# Reading a nanobody interface on a YgiT-type zinc finger

A tyrosine on a β-strand, with two phenylalanines of the starting nanobody resting against it, marks the binding site on this bacterial YgiT-type zinc finger domain-containing protein.

Target: MDHCAVCGGELEKKRVTYTKEEGGHLVAIGGVPAEVCRTCGEEYFAPEVVDELHRIIEARAWTETLEVPYARLRASAG

Starting nanobody: QVQLVESGGGLVQVGGSLRLSCVVSGSPNFVFNLGWYRQAPGKRREMVADIDIVGSTNYAGSVKGRFTISRDNAKKTSYLQMNNVKPEDTGVYYCRLKSKRGYWGQGTQVTVSS

Co-folded model of the target and the binder:
Amino acid sequence: MDHCAVCGGELEKKRVTYTKEEGGHLVAIGGVPAEVCRTCGEEYFAPEVVDELHRIIEARAWTETLEVPYARLRASAG
Amino acid sequence: QVQLVESGGGLVQVGGSLRLSCVVSGSPNFVFNLGWYRQAPGKRREMVADIDIVGSTNYAGSVKGRFTISRDNAKKTSYLQMNNVKPEDTGVYYCRLKSKRGYWGQGTQVTVSS
Repeated sequence: MDHCAVCGGELEKKRVTYTKEEGGHLVAIGGVPAEVCRTCGEEYFAPEVVDELHRIIEARAWTETLEVPYARLRASAG
Repeated sequence: QVQLVESGGGLVQVGGSLRLSCVVSGSPNFVFNLGWYRQAPGKRREMVADIDIVGSTNYAGSVKGRFTISRDNAKKTSYLQMNNVKPEDTGVYYCRLKSKRGYWGQGTQVTVSS
């Protein structure tokens, strides 16, 4: 029943960090319940979890900020 | 085993509207990143619109402002609302589960007549 929709592998219940780039900003939501394929790593989320992610994003209900290392890929120099 | 079933295709007049649906079956209780793609005869399959699990959307420039992608999680269905259609919109429209490898539906034909 709990098999990966893509590869048929076994799913494992875990808490993951959901990340998304929106309008040039990086958003992260930690501790998100997910089912993760042991074989291919695909992450799946239940509708009620998604509803909560949506509410947090829409309400901008951030609780903290994270410092993130950032670099821009340099074009090759002649 | 997941299946993606497209429907709602058919004949539509230039300037008209048509709504496509994609039902995800065989995998209840998940929300998927979904996309709509199309392929006209003699052309490569191209992205039309996509929607991520939290509802953010992207559109190809050729359809922006005319097509709208949406989703109903309770029905496990994605929709593509096609407005002000043009002859260039003729083709087979495919629903895609956007994953590392991707997974395609069988497609639904849209034909725009003048």

Residues are numbered sequentially along each chain, not by an antibody scheme. The tyrosine is target Y44. The binder's CDR1 loop lies across it, CDR2 meets target Y18, K20 and a helix, and CDR3 approaches the loop around target V6.

All structures and outcomes here are computed predictions, plausible but untested by experiment. Each mutant is built on and compared with the baseline, the best design so far.

## 1. F32Y and V54L

Would the F32Y, V54L mutant bind the target more weakly than the starting design, or more strongly?

Result: More strongly, the model predicts, and it becomes the baseline. In CDR1, Y32 lies against target A5 and Y44, as phenylalanine does. In CDR2, L54 keeps target Y18, L53 and H54 but gives up K20, I57 and a backbone hydrogen bond to H54. These contacts do not explain the gain, and neither substitution can be credited alone.

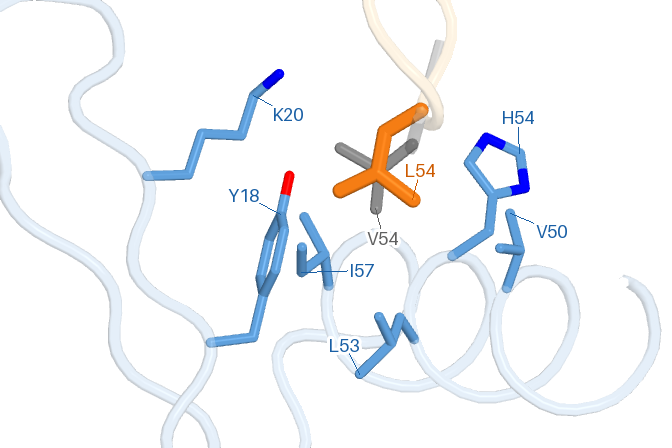
V54L beside target Y18, K20, L53 and H54, with the old side chain gray, the new one orange and target residues blue. These views use one predicted model apiece and draw its polar contacts as dashes; a bond that most other predictions lack is treated as absent in the text.

## 2. N29L

For binding to the target, is N29L in CDR1 an upgrade or a downgrade?

Result: A predicted downgrade. Asparagine grazes target A46 and P47, whereas leucine grazes only P47. With so little to bury against, a hydrophobic side chain may be a poor trade for a polar one.

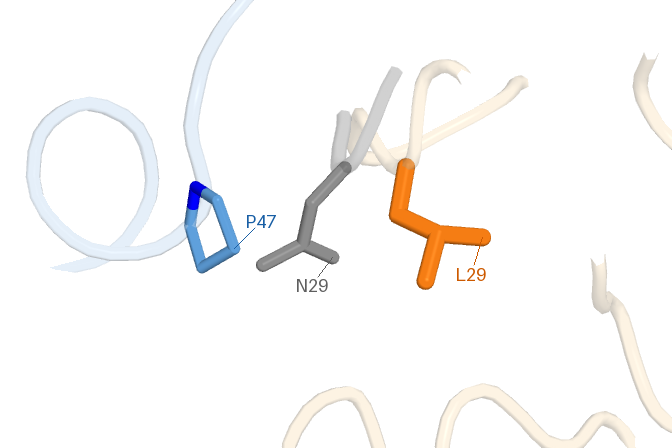
N29L beside target P47.

## 3. F30L

Is binding diminished in the CDR1 mutant F30L?

Result: Yes, it is predicted to diminish. Phenylalanine spans target L11, E35, Y44 and F45, while leucine reaches only Y44 and F45. The broad ring probably covers a surface that a smaller hydrophobic group cannot.

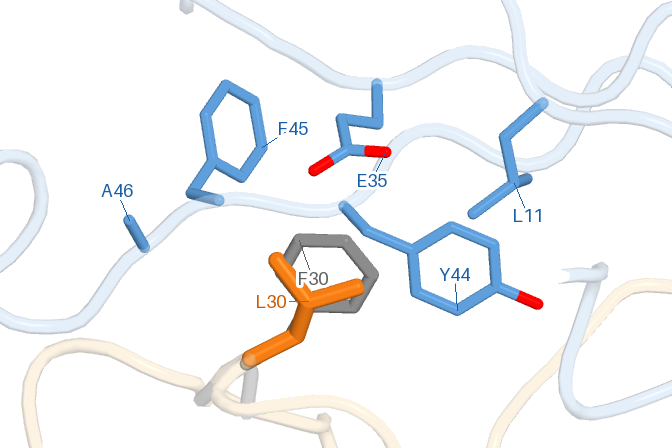
F30L among target L11, E35, Y44 and F45.

## 4. F30D

In which direction does F30D shift affinity?

Result: Downward; predicted affinity drops sharply. The model finds no reliable placement for this mutant. Aspartate removes the ring and would bring a negative charge to a largely hydrophobic patch beside target E35, both likely penalties.

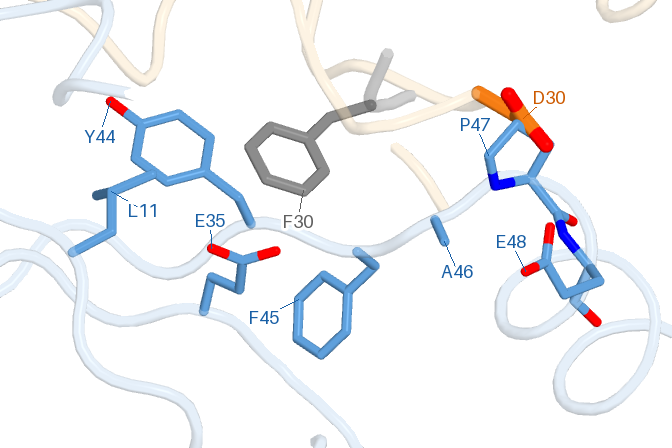
F30D laid onto the earlier design's pose, near target L11, E35, Y44 and F45.

## 5. R101G

Does R101G in CDR3 give the target a stronger partner than the baseline?

Result: No, a predicted equivalent, so the baseline stays. Arginine rests against target V6, and glycine only brushes it. The side chain apparently contributes little.

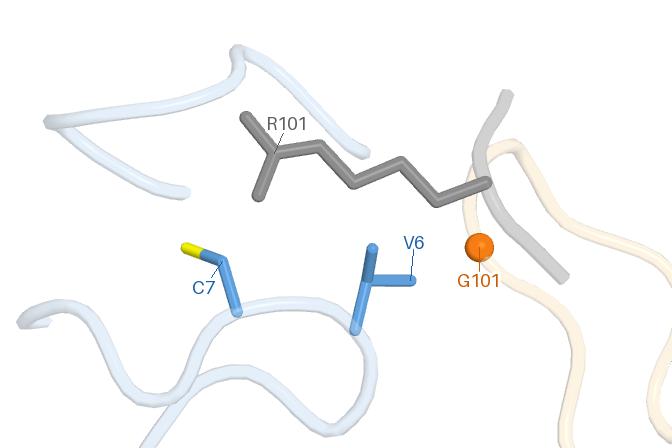
R101G near target V6 and C7.

## 6. L97I

Would the CDR3 mutant L97I bind more weakly than the baseline, or more strongly?

Result: More strongly, by prediction, and I97 is carried forward. Leucine skims target A5, while isoleucine skims both A5 and V6. Its branching close to the backbone may fit this nonpolar spot or steady CDR3, though such light contact leaves the cause uncertain.

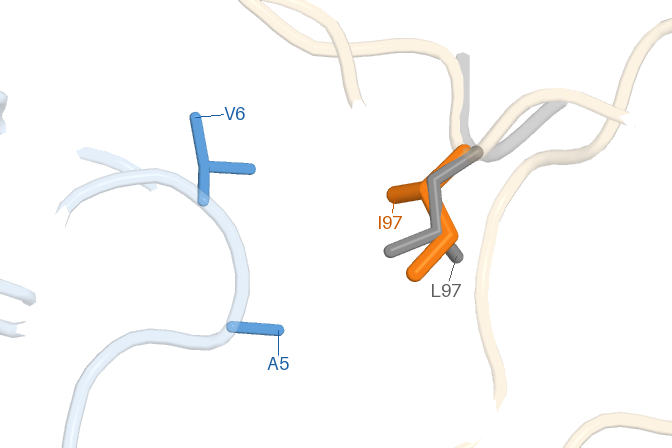
L97I near target A5 and V6.

## 7. N29P

Is N29P an upgrade or a downgrade?

Result: A downgrade in the model. Like leucine, proline keeps a faint contact with target P47 and loses A46. Both replacements lack asparagine's amide, which may suit this lightly buried position or help shape the loop.

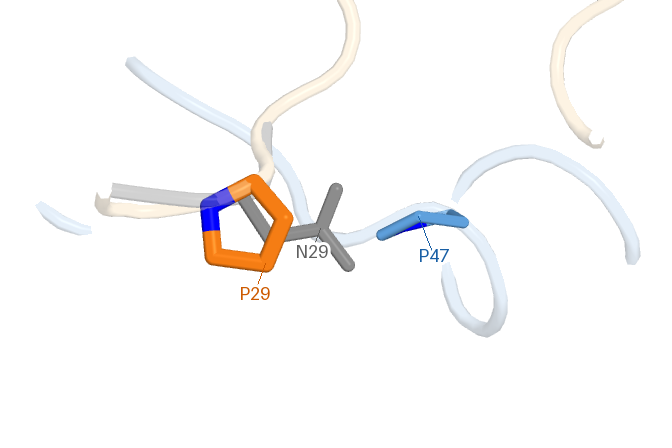
N29P beside target P47.

## 8. D52G

Is binding diminished by D52G in CDR2?

Result: Yes, modelled binding is diminished. Aspartate forms a salt bridge with target K20, whereas glycine makes no lasting contact. Binder I53 also loses target V50, suggesting that the charge pair helps seat the loop.

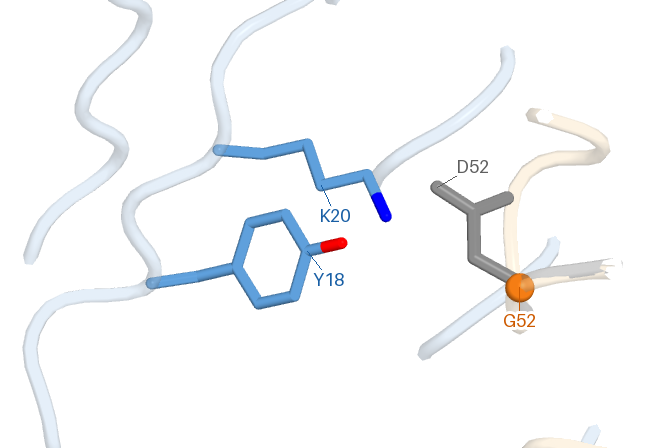
D52G near target Y18 and K20.

## 9. Y103D

Predict the direction in which Y103D, in CDR3, shifts affinity.

Result: Upward; computed affinity rises, and this mutant becomes the baseline. Tyrosine grazes target A5, while aspartate has no persistent target contact. Elsewhere, binder V2 leaves target A5, but binder K100 settles against target V6 and binder R101 gains a backbone-to-backbone hydrogen bond with it. The benefit seems indirect: removing the ring may let CDR3 sit closer.

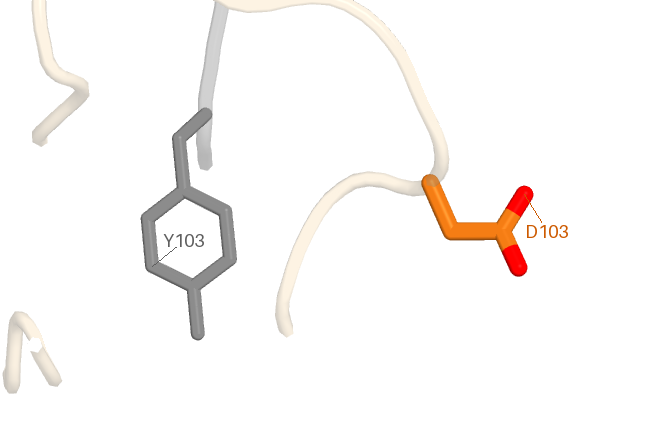
Y103D, with the old binder laid onto the new pose and no target residue close enough to be drawn.

## 10. P28I

Does P28I in CDR1 give the target a stronger partner?

Result: No, a far weaker one is predicted. Proline lies against target D2, whereas isoleucine meets M1. Binder F30 loses target L11, binder Y32 loses target Y44, and the backbone bond to target V6 disappears. New contacts, including a hydrogen bond from binder S99 to target E42, evidently do not compensate. Proline's rigidity may hold CDR1 in register.

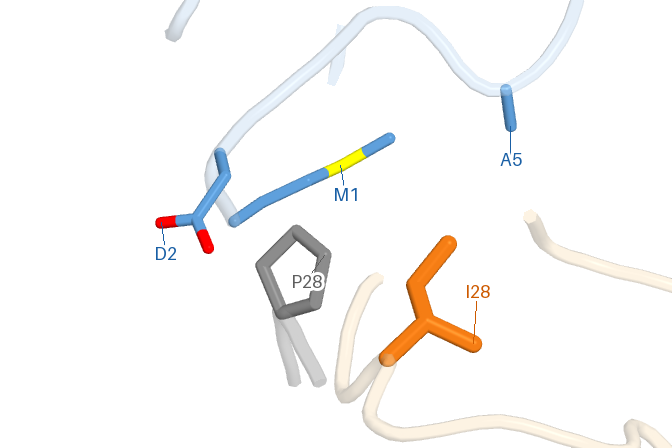
P28I near target M1, D2 and A5.

## 11. K100S and D103S

Would the CDR3 mutant K100S, D103S bind more weakly than the baseline, or more strongly?

Result: Probably neither; the predictions are roughly equal, and the baseline stays. S100 only brushes target A5 and V6, where lysine rests on V6, and binder R101 loses target C7. Like aspartate, S103 has no lasting target contact, which suggests that the earlier gain does not require a negative charge there.

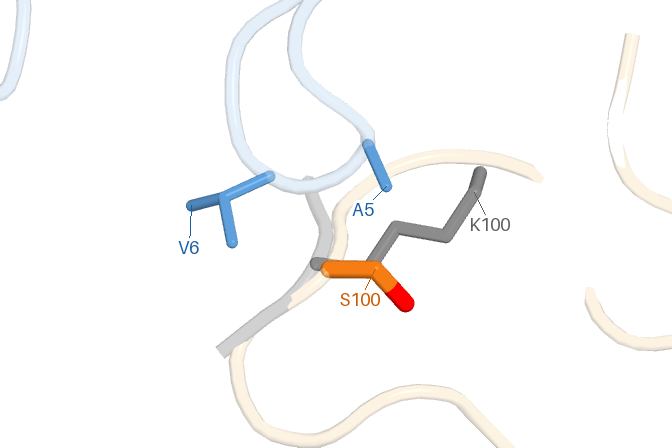
K100S from the double mutant, near target A5 and V6.

## 12. K100S

Is K100S alone an upgrade or a downgrade?

Result: Neither; a predicted sideways move, and it is not kept. Serine again skims target A5 and V6, while binder S99 moves against V6, perhaps standing in for lysine. Together with the previous mutant, this implies that D103S is also roughly neutral.

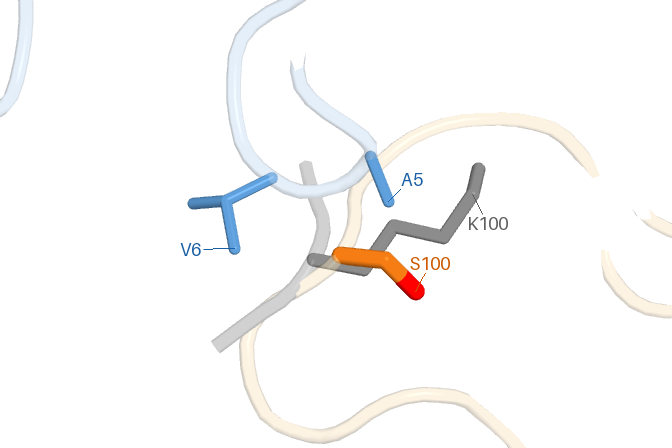
K100S alone, near target A5 and V6.

## 13. R101K

Is binding diminished in the R101K mutant?

Result: No, predicted binding is about the same, and the baseline stays. Lysine loses arginine's contact with target C7 but keeps the hydrogen bond to target V6, which uses only backbone atoms.

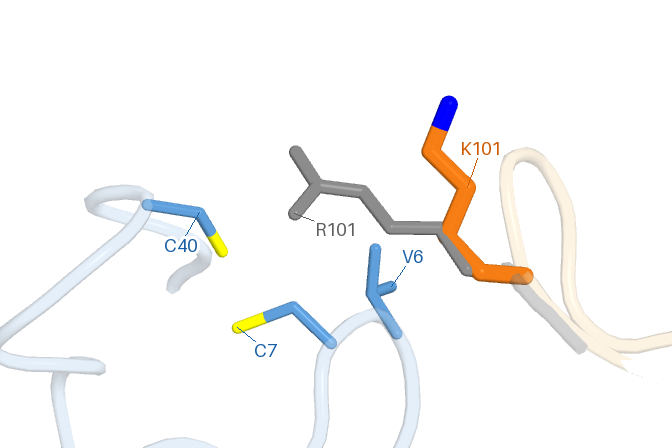
R101K near target V6, C7 and C40.

## 14. V31Y

Which way does V31Y in CDR1 shift affinity?

Result: Downward, and the predicted drop is large. Tyrosine retains valine's backbone hydrogen bond with target F45 and its contacts with P47 and V50, but the binder shifts. Binder P28 loses target D2, binder F30 trades target L11 for M1, and binder D52 swaps its salt bridge to target K20 for a hydrogen bond to Y18. The ring is probably too large for valine's space.

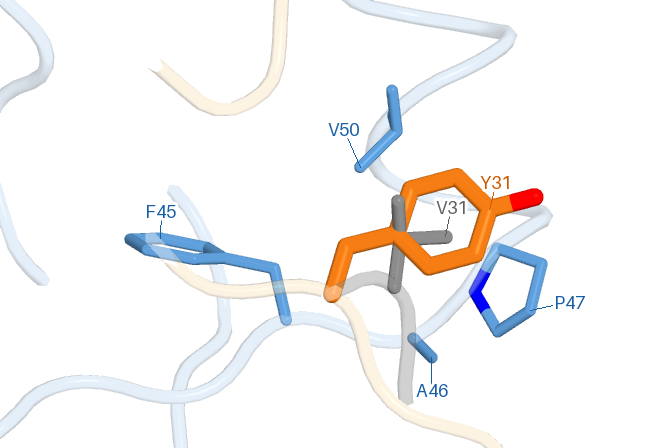
V31Y among target F45, A46, P47 and V50.

## 15. P28I and N29P

Do P28I and N29P together give the target a stronger partner?

Result: No, a much weaker one in the model. I28 again meets target M1 instead of D2, and P29 only grazes target P47, on which this baseline's asparagine rests. Binder R101 loses its bond to target V6 and its contact with C7. Each substitution is unfavorable alone, and moving the proline one place along brings no rescue.

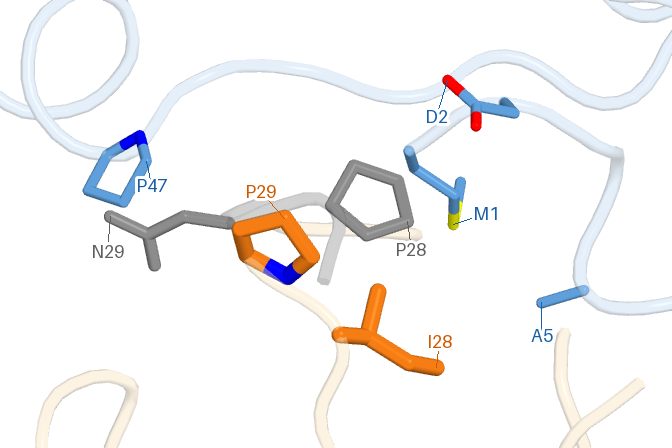
P28I and N29P near target M1, D2, A5 and P47.

## 16. V31K

Would V31K bind more weakly than the baseline, or more strongly?

Result: Far more weakly, by prediction. No dependable pose emerges. Lysine would put a long, charged side chain where valine nestles against target P47 and V50. Taken with V31Y, this points to a tight, nonpolar space.

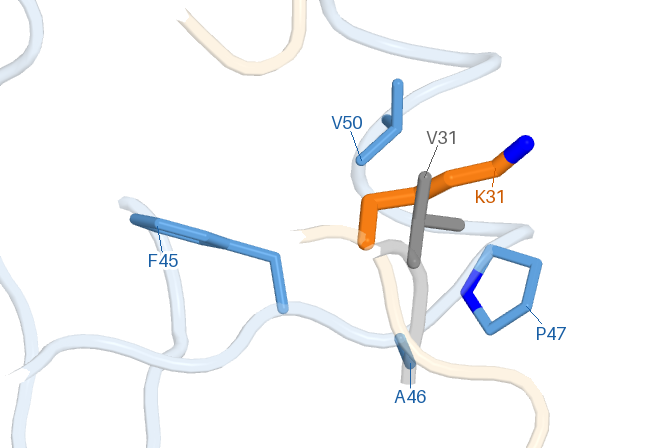
V31K near target F45, A46, P47 and V50.

## 17. R101M

Is R101M an upgrade or a downgrade?

Result: Neither; predicted binding holds level, and the baseline stays. Methionine keeps both the backbone bond to target V6 and the contact with C7, so arginine's charge appears unnecessary.

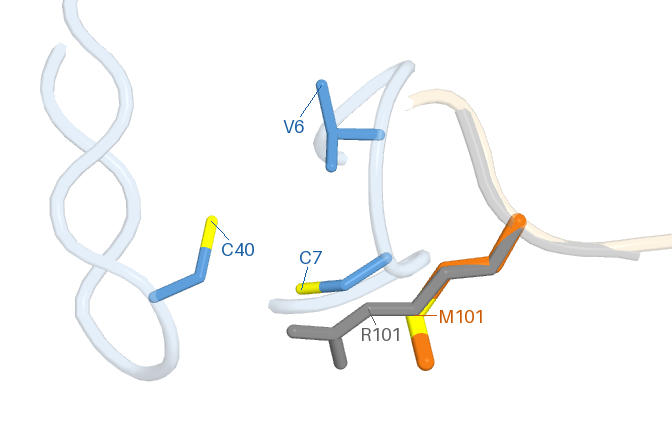
R101M near target V6, C7 and C40.

## What the target wants

The best design carries F32Y, V54L, L97I and Y103D. It has a confidently modelled interface and is predicted to bind far better than the start.

Final nanobody: QVQLVESGGGLVQVGGSLRLSCVVSGSPNFVYNLGWYRQAPGKRREMVADIDILGSTNYAGSVKGRFTISRDNAKKTSYLQMNNVKPEDTGVYYCRIKSKRGDWGQGTQVTVSS

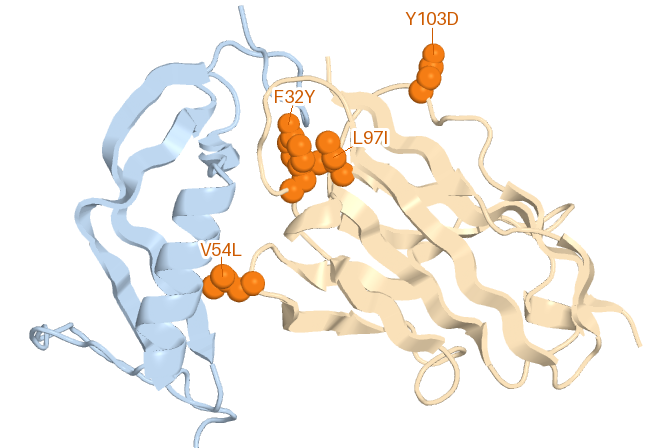
The final complex, with the target pale blue, the binder pale orange and the side chains that differ from the start as orange spheres.

The predictions favor an interface carried by CDR1: proline at 28, asparagine at 29, a broad aromatic ring at 30 over target L11, E35, Y44 and F45, and a compact hydrophobic residue at 31, whose backbone pairs with target F45. Binder Y32 adds a ring against target A5 and Y44.

In CDR2, they favor aspartate at 52 opposite target K20. Hydrophobic I53 and L54 cover target Y18 and the neighboring helix, though neither is varied alone.

In CDR3, they favor isoleucine at 97 and a small polar residue in place of tyrosine at 103. Positions 100 and 101 tolerate the replacements tried, and the backbone near target V6 seems to matter more than their charges.

The changes to avoid, by these predictions, are replacing P28, making 29 hydrophobic, shrinking or charging 30, adding bulk or charge at 31, and removing the salt bridge at 52.